The target was a bacterial DUF4926 domain-containing protein.

Target sequence: MKTLDVVALVKDCPEEGLRRGQVGTVVDAPSPGVYLVEFADIGGEPYAFLMAPETDLLVLHHRPALKVA

Starting antibody Fv, numbered sequentially along each chain: VH: EVQLVESGGGLVQPGGSLRLSCAASGFTFDYHYMNWVRQAPGKGLEWVGEIKLKVQGGTTHYAESVKGRFTISRDDSKNSLYLQMNSLKTEDTAVYYCARTKYGLSSRRRYYRILDPWGQGTTVTVSS VL: DIVMTQTPLSLSVTPGQPASISCKSSQSLLDKYGRTGLNWVLQKPGQSPQRLIYEVSNRDSGVPDRFSGSGSGTDFTLKISRVEAEDVGVYYCMQSLEGYTFGQGTKLEIK

Predicted starting complex, target first:
């Protein structure tokens, strides 16, 4: 997991206004296994930041995986 | 409502020990770095130290003036931050605040961090 | 450690007049991502500290537009265009590049 990865939150964080499945972008990796994630609306306006462990995040892929030749 | 409430301050003799507590509510405590800041009577603010996330091992950083004497810990199941103060000196007399590290966006693709909110403070007096 | 130096340490201002506070850091507060970790905190009499300005010039929510921050590198300024009675208190600059370090504070009073 690295900066600019698109991720989903894998658990609810209701006091942060976020729920499981909420989609964000990794904007920083201040230490191994922990990431600052920006959650933005469909217009690109950020509405939340979360300093989350990798275990609470799922990297999302939008392109097919490469097949072995 | 985000709130931080400190407790455990009091009068202690030089060389003594004291443990401060900070109760947090209104945010997901587990996801935030937490800080202690102190203010001696009639003086300015002095950062004491920071504790990172428990899932990172709860790594701490301290101001040089307290290194080796003070220990910051957290209990995420209780939404609580602690400051264990040992070998206290008269110069440790201060109001002690807990404060949360907050992140936000300052410009496109740039973010900032600040201390927000701050608690109301608890007073520690080190005197014979 | 990054040392933060404020001038003046005390400021007495007639209501409606401007005020200006300088903050200098012992090293550049610009990080490798182009962020500048310079913030301003206000402590009103009898209150705990509260946020005022973050990343040089961005006013926090509820801060009136008569407050403005500027500067770069090691030299920063907080300006109040027209001082009001509720502006009294102690103003601190704070670096957030490596841990946190506060300036000595500037006490603002109304004369």
């Amino acid at each position: 997991m690295k900066t600019l990865d698109v991720v989903a939150l894998v658990k609810d964080c209701p006091e942060e206004g976020l729920r499981r499945g909420q989609v964000g972008t990794v904007v920083d990796a201040p230490s191994p296994g922990v990431y600052l994630v920006e959650f933005a609306d469909i217009g690109g306006e950020p509405y939340a930041f979360l300093m989350a462990p990798e275990t609470d995040l799922l990297v999302l892929h939008h392109r097919p995986a490469l097949k072995v030749a | 409502e985000v709130q931080l409430v400190e407790s455990g301050g009091g009068l202690v003799q030089p060389g003594g020990s004291l443990r401060l507590s900070c109760a947090a509510s209104g945010f997901t405590f587990d996801y935030h770095y937490m800080n202690w800041v102190r203010q001696a009577p009639g003086k300015g603010l002095e950062w004491v130290g920071e504790i990172k996330l428990k899932v990172q091992g709860g790594t701490t950083h301290y101001a040089e003036s307290v290194k080796g004497r003070f220990t910051i810990s957290r209990d995420d199941s209780k939404n609580s931050l602690y400051l264990q103060m040992n070998s206290l000196k008269t110069e440790d007399t201060a109001v002690y605040y807990c404060a949360r590290t907050k992140y936000g966006l300052s410009s496109r693709r740039r973010y900032y961090r600040i201390l927000d909110p701050w608690g109301q403070g608890t007073t520690v007096t080190v005197s014979s | 450690d990054i040392v933060m130096t404020q001038t003046p340490l005390s400021l007495s201002v007639t209501p409606g007049q401007p005020a200006s506070i300088s903050c200098k850091s012992s090293q550049s507060l610009l990080d490798k991502y182009g962020r500048t970790g310079l913030n301003w905190v206000l402590q009103k009499p009898g209150q705990s500290p509260q946020r005022l300005i973050y990343e040089v010039s961005n006013r926090d929510s509820g801060v009136p537009d008569r407050f403005s921050g500027s500067g770069s590198g090691t030299d920063f300024t907080l300006k109040i265009s027209r001082v009001e009675a509720e502006d009294v208190g102690v103003y601190y600059c704070m670096q957030s590049l490596e841990g946190y370090t506060f300036g000595q504070g500037t006490k603002l009073e109304i004369k």

All structures and outcomes here are computational predictions, and none was confirmed by experiment.

## Round 1: VH Y31→K

VH Y31→K, in CDR-H1, was predicted to bind worse and was dropped. The tyrosine had nestled against target C13, L50 and P53 while hydrogen bonding to K11 and D56. The variant could not be placed reliably, but lysine probably suits this patch poorly, lacking a broad ring and bringing positive charge near target K11.

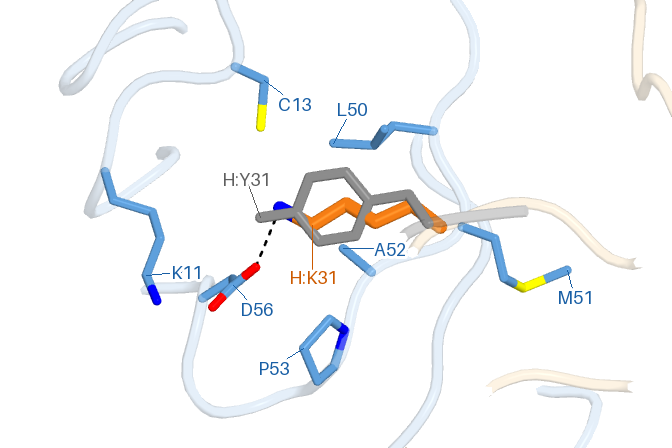
VH Y31→K, with the old side chain gray, the new one orange, and target residues including K11, L50 and D56 blue. Only one of the repeated predictions is pictured each time, with dashes for its possible hydrogen bonds; some don't hold up in repeat predictions, and the text doesn't count them.

## Round 2: VH G26→E

Predicted binding was weaker with VH G26→E, so the starting design stayed. This CDR-H1 glycine had only grazed target E15. A glutamate there might repel that acid, although the variant's pose was too uncertain to tell.

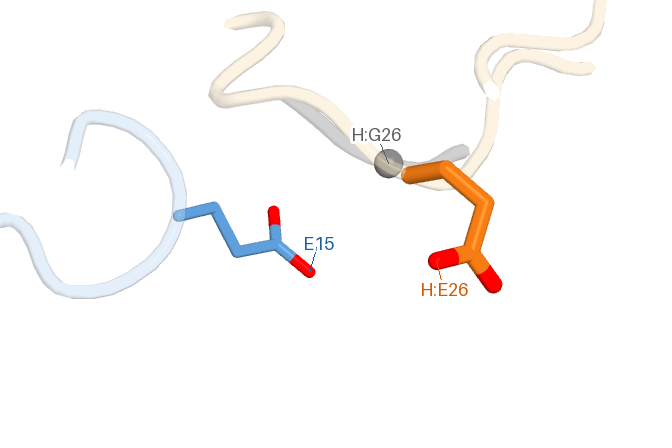
VH G26→E near target E15, overlaid on the earlier design's pose.

## Round 3: VL Y33→K

VL Y33→K was expected to enhance affinity and became the best design so far. The CDR-L1 tyrosine had scarcely reached target D28, whereas lysine formed a salt bridge with it, suggesting that this spot rewards complementary charge. Elsewhere, VH D30 paired with target K11, VH Y33 hydrogen bonded to target S31, and VH Y103 met target P30.

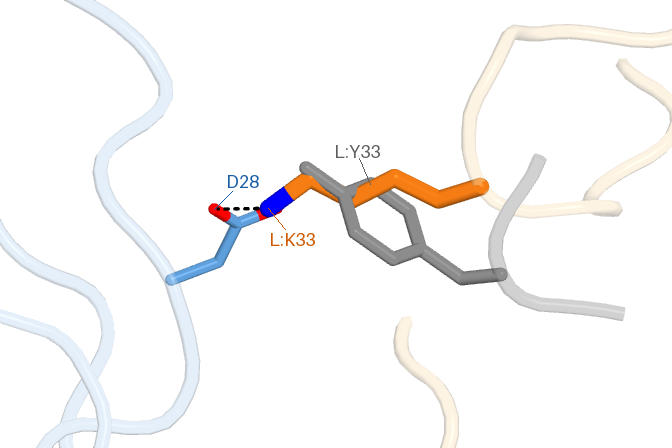
VL Y33→K beside target D28.

## Round 4: VH D30→G + L53→V

Together, VH D30→G + L53→V were predicted to stabilize the complex, and both were carried forward. Glycine gave up the salt bridge to target K11. In CDR-H2, the smaller valine still touched target M51, while contact with target V34 passed to VH V55. VH Y31 also gained a backbone hydrogen bond to target M51, and VH H32 replaced a hydrogen bond from VH T28 to target E16.

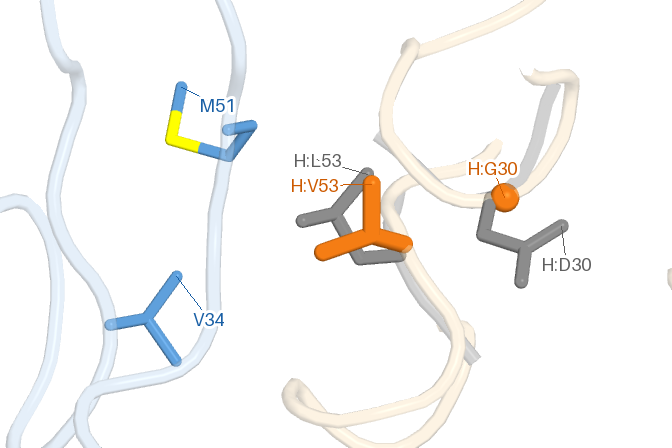
VH D30→G + L53→V with target V34 and M51, the old binder overlaid on the new pose.

## Round 5: VH V53→L

Restoring leucine with VH V53→L made predicted binding much weaker, so valine stayed. Both residues lay against target M51, but with leucine, VH V55 lost target V34. This points to valine as the helpful mutation in round 4, perhaps because it lets the loop settle closer.

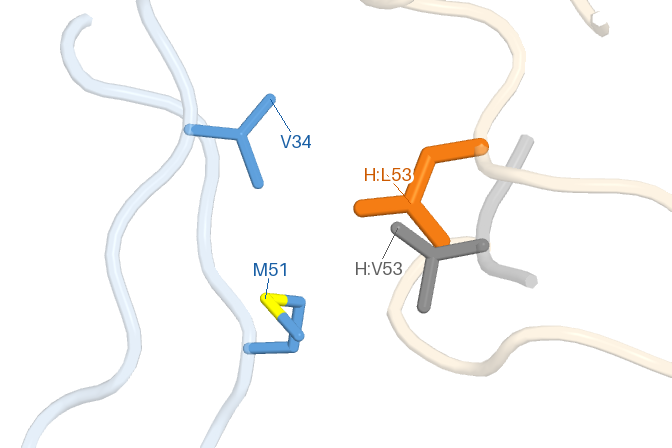
VH V53→L beside target V34 and M51.

## Round 6: VH G104→L

VH G104→L, in CDR-H3, was expected to reduce affinity and was set aside. Leucine merely brushed target F49, as glycine had, so the contacts do not explain the loss. The loop may need glycine's backbone freedom.

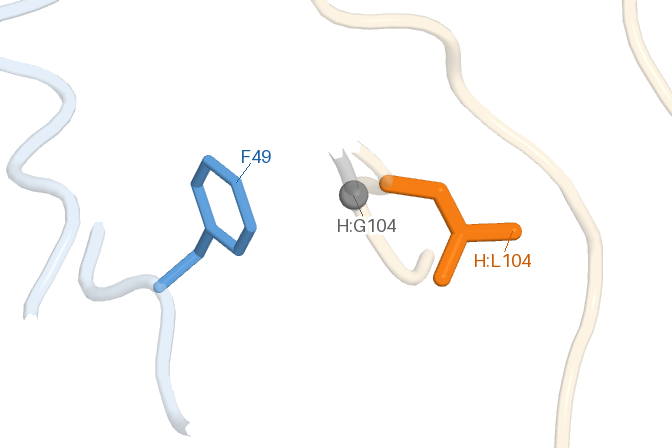
VH G104→L near target F49.

## Round 7: VH T28→V + Q56→L

The VH T28→V + Q56→L variant was predicted to bind far worse and was discarded. VH T28 had rested on target E16 and hydrogen bonded to it through the backbone, while VH Q56 had bonded to target S31 and touched V34. No dependable pose emerged. Losing polarity at either site could have been responsible.

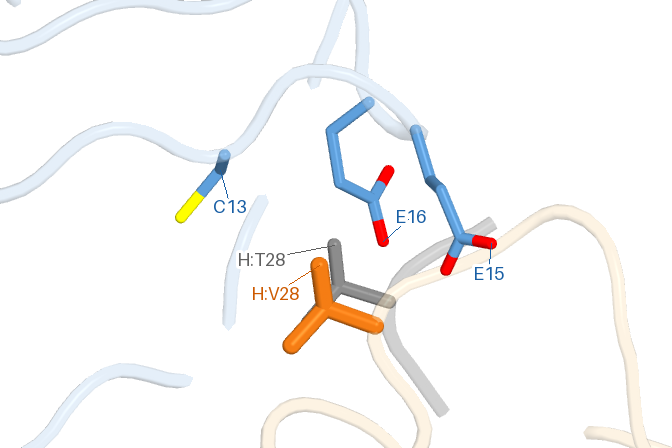
VH T28→V with target C13, E15 and E16.

## Round 8: VH Y33→G + Q56→D

VH Y33→G + Q56→D was predicted to destabilize the complex greatly, and neither mutation was kept. Aspartate preserved glutamine's contacts with target S31 and V34, but glycine lost the tyrosine's packing against target M51. The missing ring is the likelier cause, though the pair leaves that unproven.

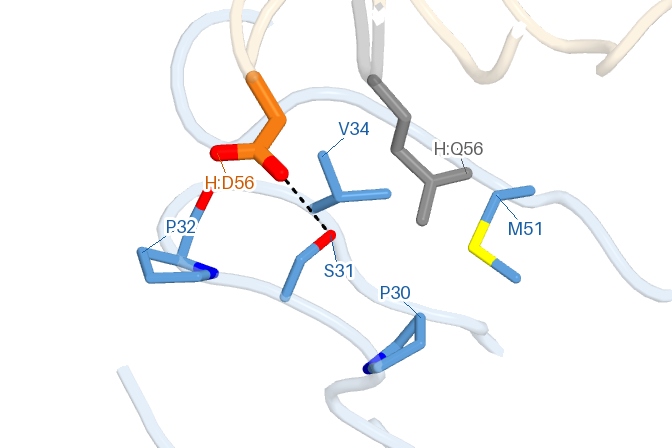
VH Q56→D among target residues including S31, V34 and M51.

## Round 9: VH Y103→E

VH Y103→E was expected to be a much weaker binder and was rejected. The CDR-H3 tyrosine had covered L36, F49 and M51, a hydrophobic surface on the target's strands. The new pose was uncertain, but burying a carboxylate there would probably be costly.

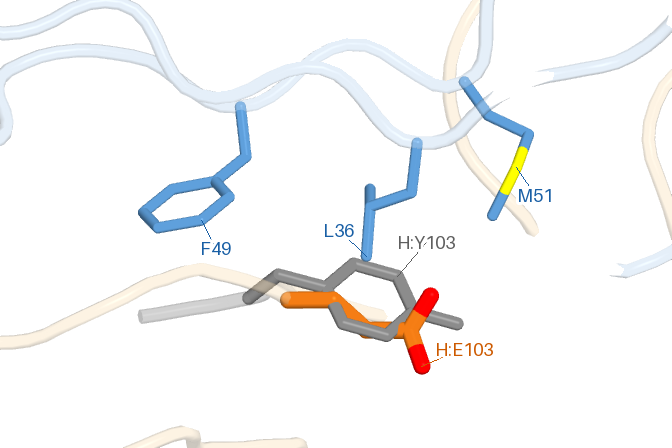
VH Y103→E overlaid on the earlier pose, with target L36, F49 and M51.

## Round 10: VH T28→S + H32→K

Predicted binding was far weaker with VH T28→S + H32→K, which was not retained. Serine kept threonine's contacts with target E16. Lysine replaced histidine's hydrogen bond to that acid with a salt bridge and also bonded to the backbone of target F49. These favorable-looking contacts leave the outcome unexplained.

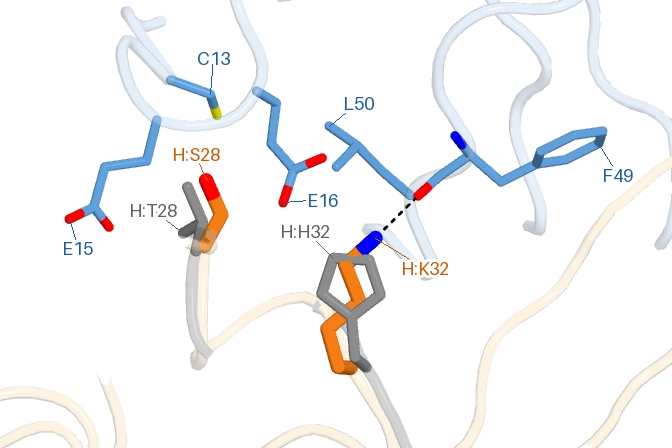
VH T28→S + H32→K with target residues including E16 and F49.

## Round 11: VH V53→W

VH V53→W was expected to reduce affinity sharply, and valine remained. It had fitted against target M51, whereas the tryptophan variant found no convincing placement. Alongside the leucine result, this suggests limited room.

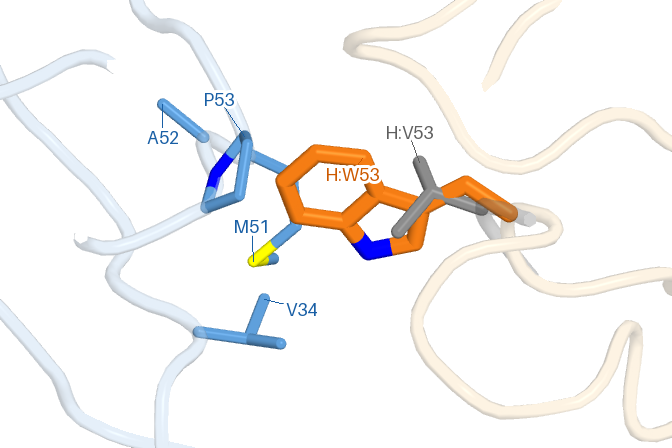
VH V53→W overlaid on the earlier pose, near target V34, M51, A52 and P53.

## Round 12: VH G26→P + Y33→L

Combining VH G26→P + Y33→L gave a variant predicted to bind much worse, which went no further. The glycine had skimmed target E15 and the tyrosine had leaned on target M51, but the new contacts were unresolved. Proline may have strained CDR-H1, or leucine may have been a poor substitute for the ring.

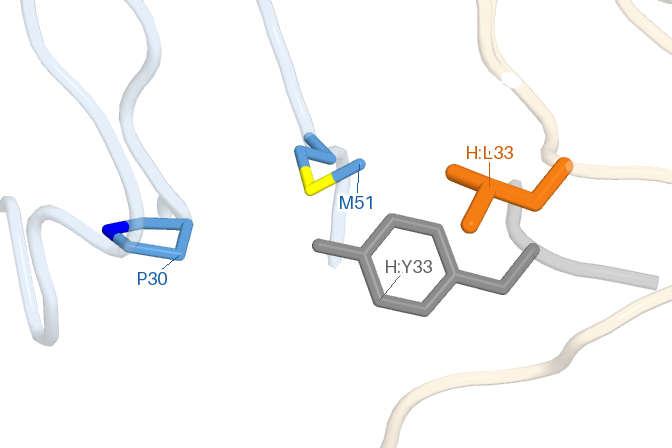
VH Y33→L near target P30 and M51.

## Round 13: VH Y33→I

On its own, VH Y33→I was predicted to destabilize the complex severely, so tyrosine stayed. Isoleucine still touched target M51, yet VH Y31 lost its backbone hydrogen bond to that residue and VH Y103 lost target F49. The aromatic ring may help position its neighbors in a way that hydrophobicity alone cannot.

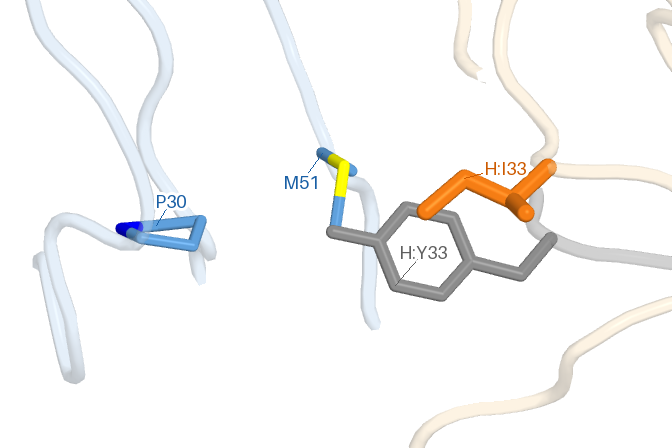
VH Y33→I near target P30 and M51.

## Round 14: VH V53→L + G104→L

VH V53→L + G104→L was expected to be a far weaker binder and was dropped, as each mutation had been separately. The leucines preserved packing on target M51 and a glancing touch on F49. VH R109 gained a salt bridge to target E38, but this apparently could not offset VH V55 leaving target V34 and VH Y31 losing its backbone bond to target M51.

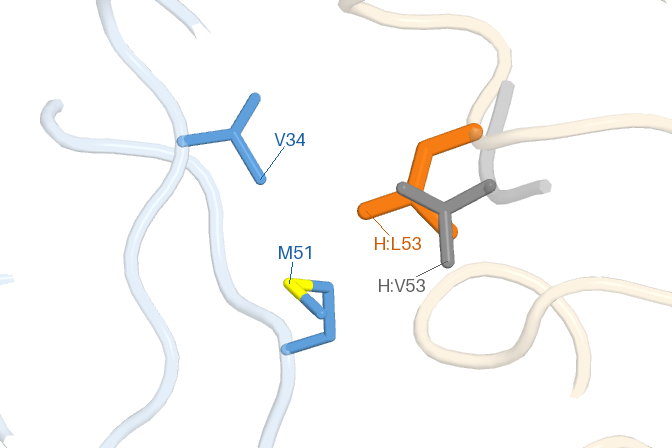
VH V53→L with target V34 and M51.

## Round 15: VH G30→D + Q56→E

Predicted binding was stronger with VH G30→D + Q56→E, making this the best design so far. Aspartate restored the salt bridge to target K11, while glutamate kept glutamine's contacts with target S31 and V34. VH R109 and Y111 gained packing on target L4 and F49, respectively, although contacts elsewhere lapsed, including that of VH V53 with target M51. The salt bridge plausibly helped, but neither mutation was tested alone.

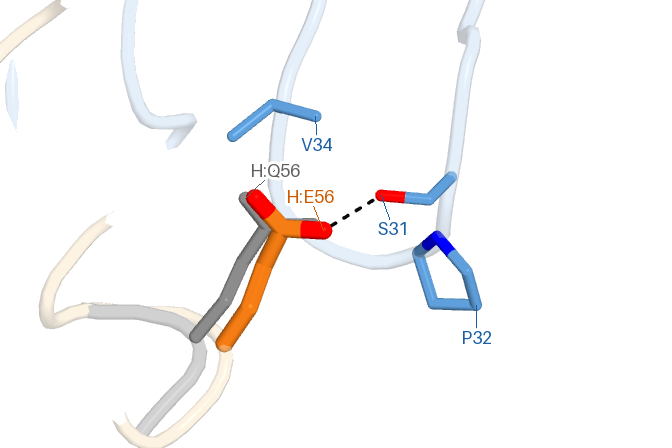
VH Q56→E with target S31, P32 and V34, the old binder overlaid on the new pose.

## Round 16: VH K102→R + VL T36→N

VH K102→R + VL T36→N left predicted binding essentially unchanged and was not adopted. Neither position, in CDR-H3 and CDR-L1 respectively, engaged the target consistently before or after, which fits the neutral result.

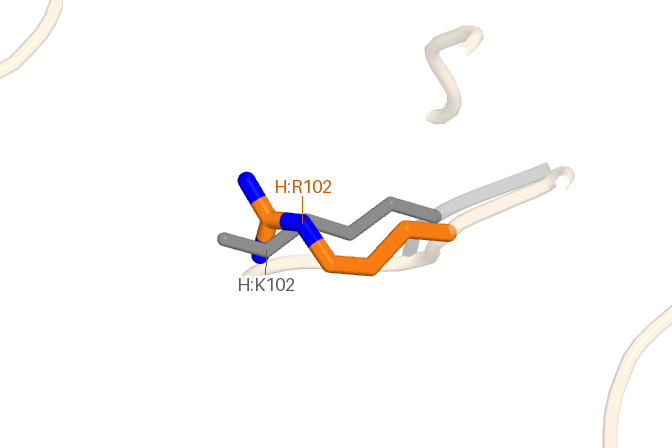
VH K102→R, with no target residue near enough to show.

## Round 17: VH G104→T + VL R35→N

VH G104→T + VL R35→N was expected to reduce affinity greatly and was discarded. Asparagine lost arginine's salt bridge to target D28, threonine lost glycine's faint contact with target F49, and neighboring VH L105 came away from target E38. Both the missing charge and a disturbed CDR-H3 could have contributed.

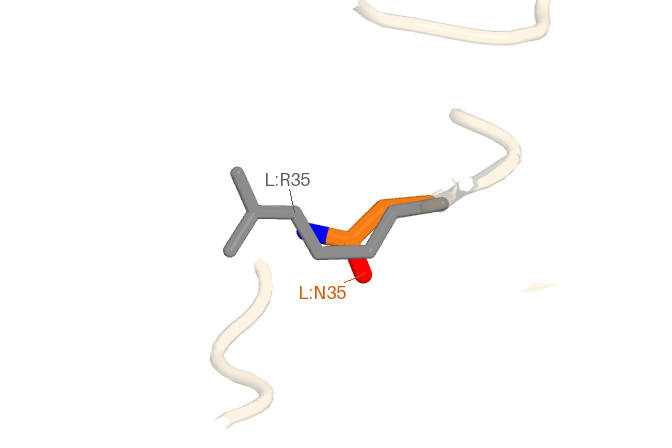
VL R35→N, the old binder overlaid on the new pose, with no target residue near enough to show.

## Round 18: VH F27→N + Y31→L

With VH F27→N + Y31→L, the antibody was predicted to bind far worse, so both aromatics stayed. VH F27 had only brushed target E15 and E16, but VH Y31 had packed broadly around target C13, L50 and P53 and hydrogen bonded to D56. The variant's pose was unreliable. Round 1 makes the lost tyrosine a suspect, though the phenylalanine may also support the loop.

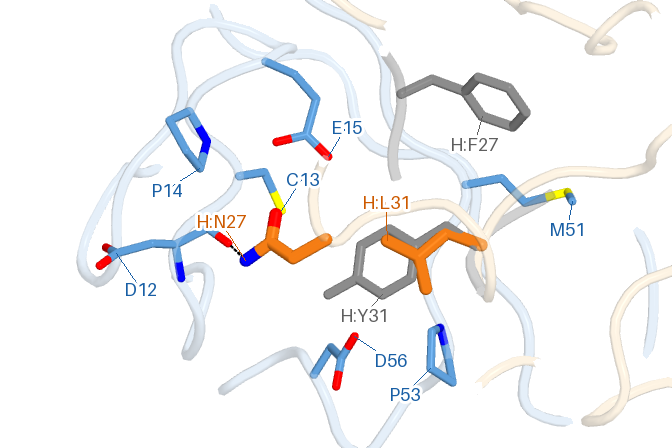
VH F27→N + Y31→L with target residues including C13, E15, P53 and D56.

## What this target wants

The best design overall came from round 15 and differed from the start by VH L53→V + VH Q56→E + VL Y33→K. It was predicted to bind far better than the starting antibody, with moderate confidence in the modelled interface.

Its sequence: VH: EVQLVESGGGLVQPGGSLRLSCAASGFTFDYHYMNWVRQAPGKGLEWVGEIKVKVEGGTTHYAESVKGRFTISRDDSKNSLYLQMNSLKTEDTAVYYCARTKYGLSSRRRYYRILDPWGQGTTVTVSS VL: DIVMTQTPLSLSVTPGQPASISCKSSQSLLDKKGRTGLNWVLQKPGQSPQRLIYEVSNRDSGVPDRFSGSGSGTDFTLKISRVEAEDVGVYYCMQSLEGYTFGQGTKLEIK

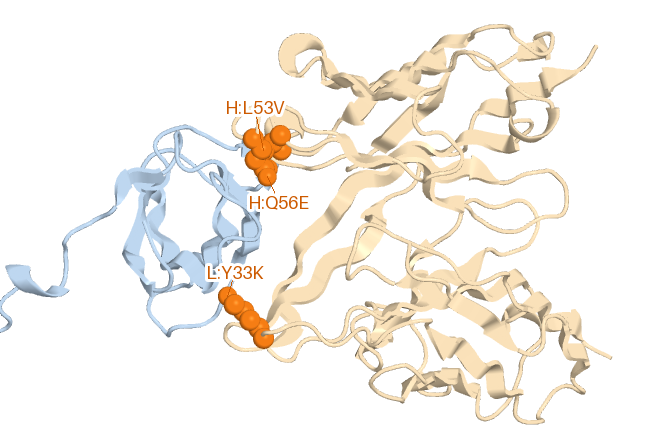
The whole final complex, with the target pale blue, the binder pale orange, and side chains that differ from the start as orange spheres.

The predictions favor an aromatic core, with VH Y31 against target L50, P53 and D56, and VH Y33, Y103 and Y111 over the hydrophobic surface of target L36, F49 and M51. Around it, they favor complementary charges: VL K33 and R35 for target D28 and, less certainly, VH D30 for target K11. Polar VH T28 and E56 supply hydrogen bonds to target E16 and S31, respectively.

They also favor compact residues in the loops, with valine at VH 53 and glycine at VH 26 and 104. They argue against adding bulk there, replacing the tested VH tyrosines with charged or aliphatic residues, or assuming that an extra salt bridge will be enough to improve a design.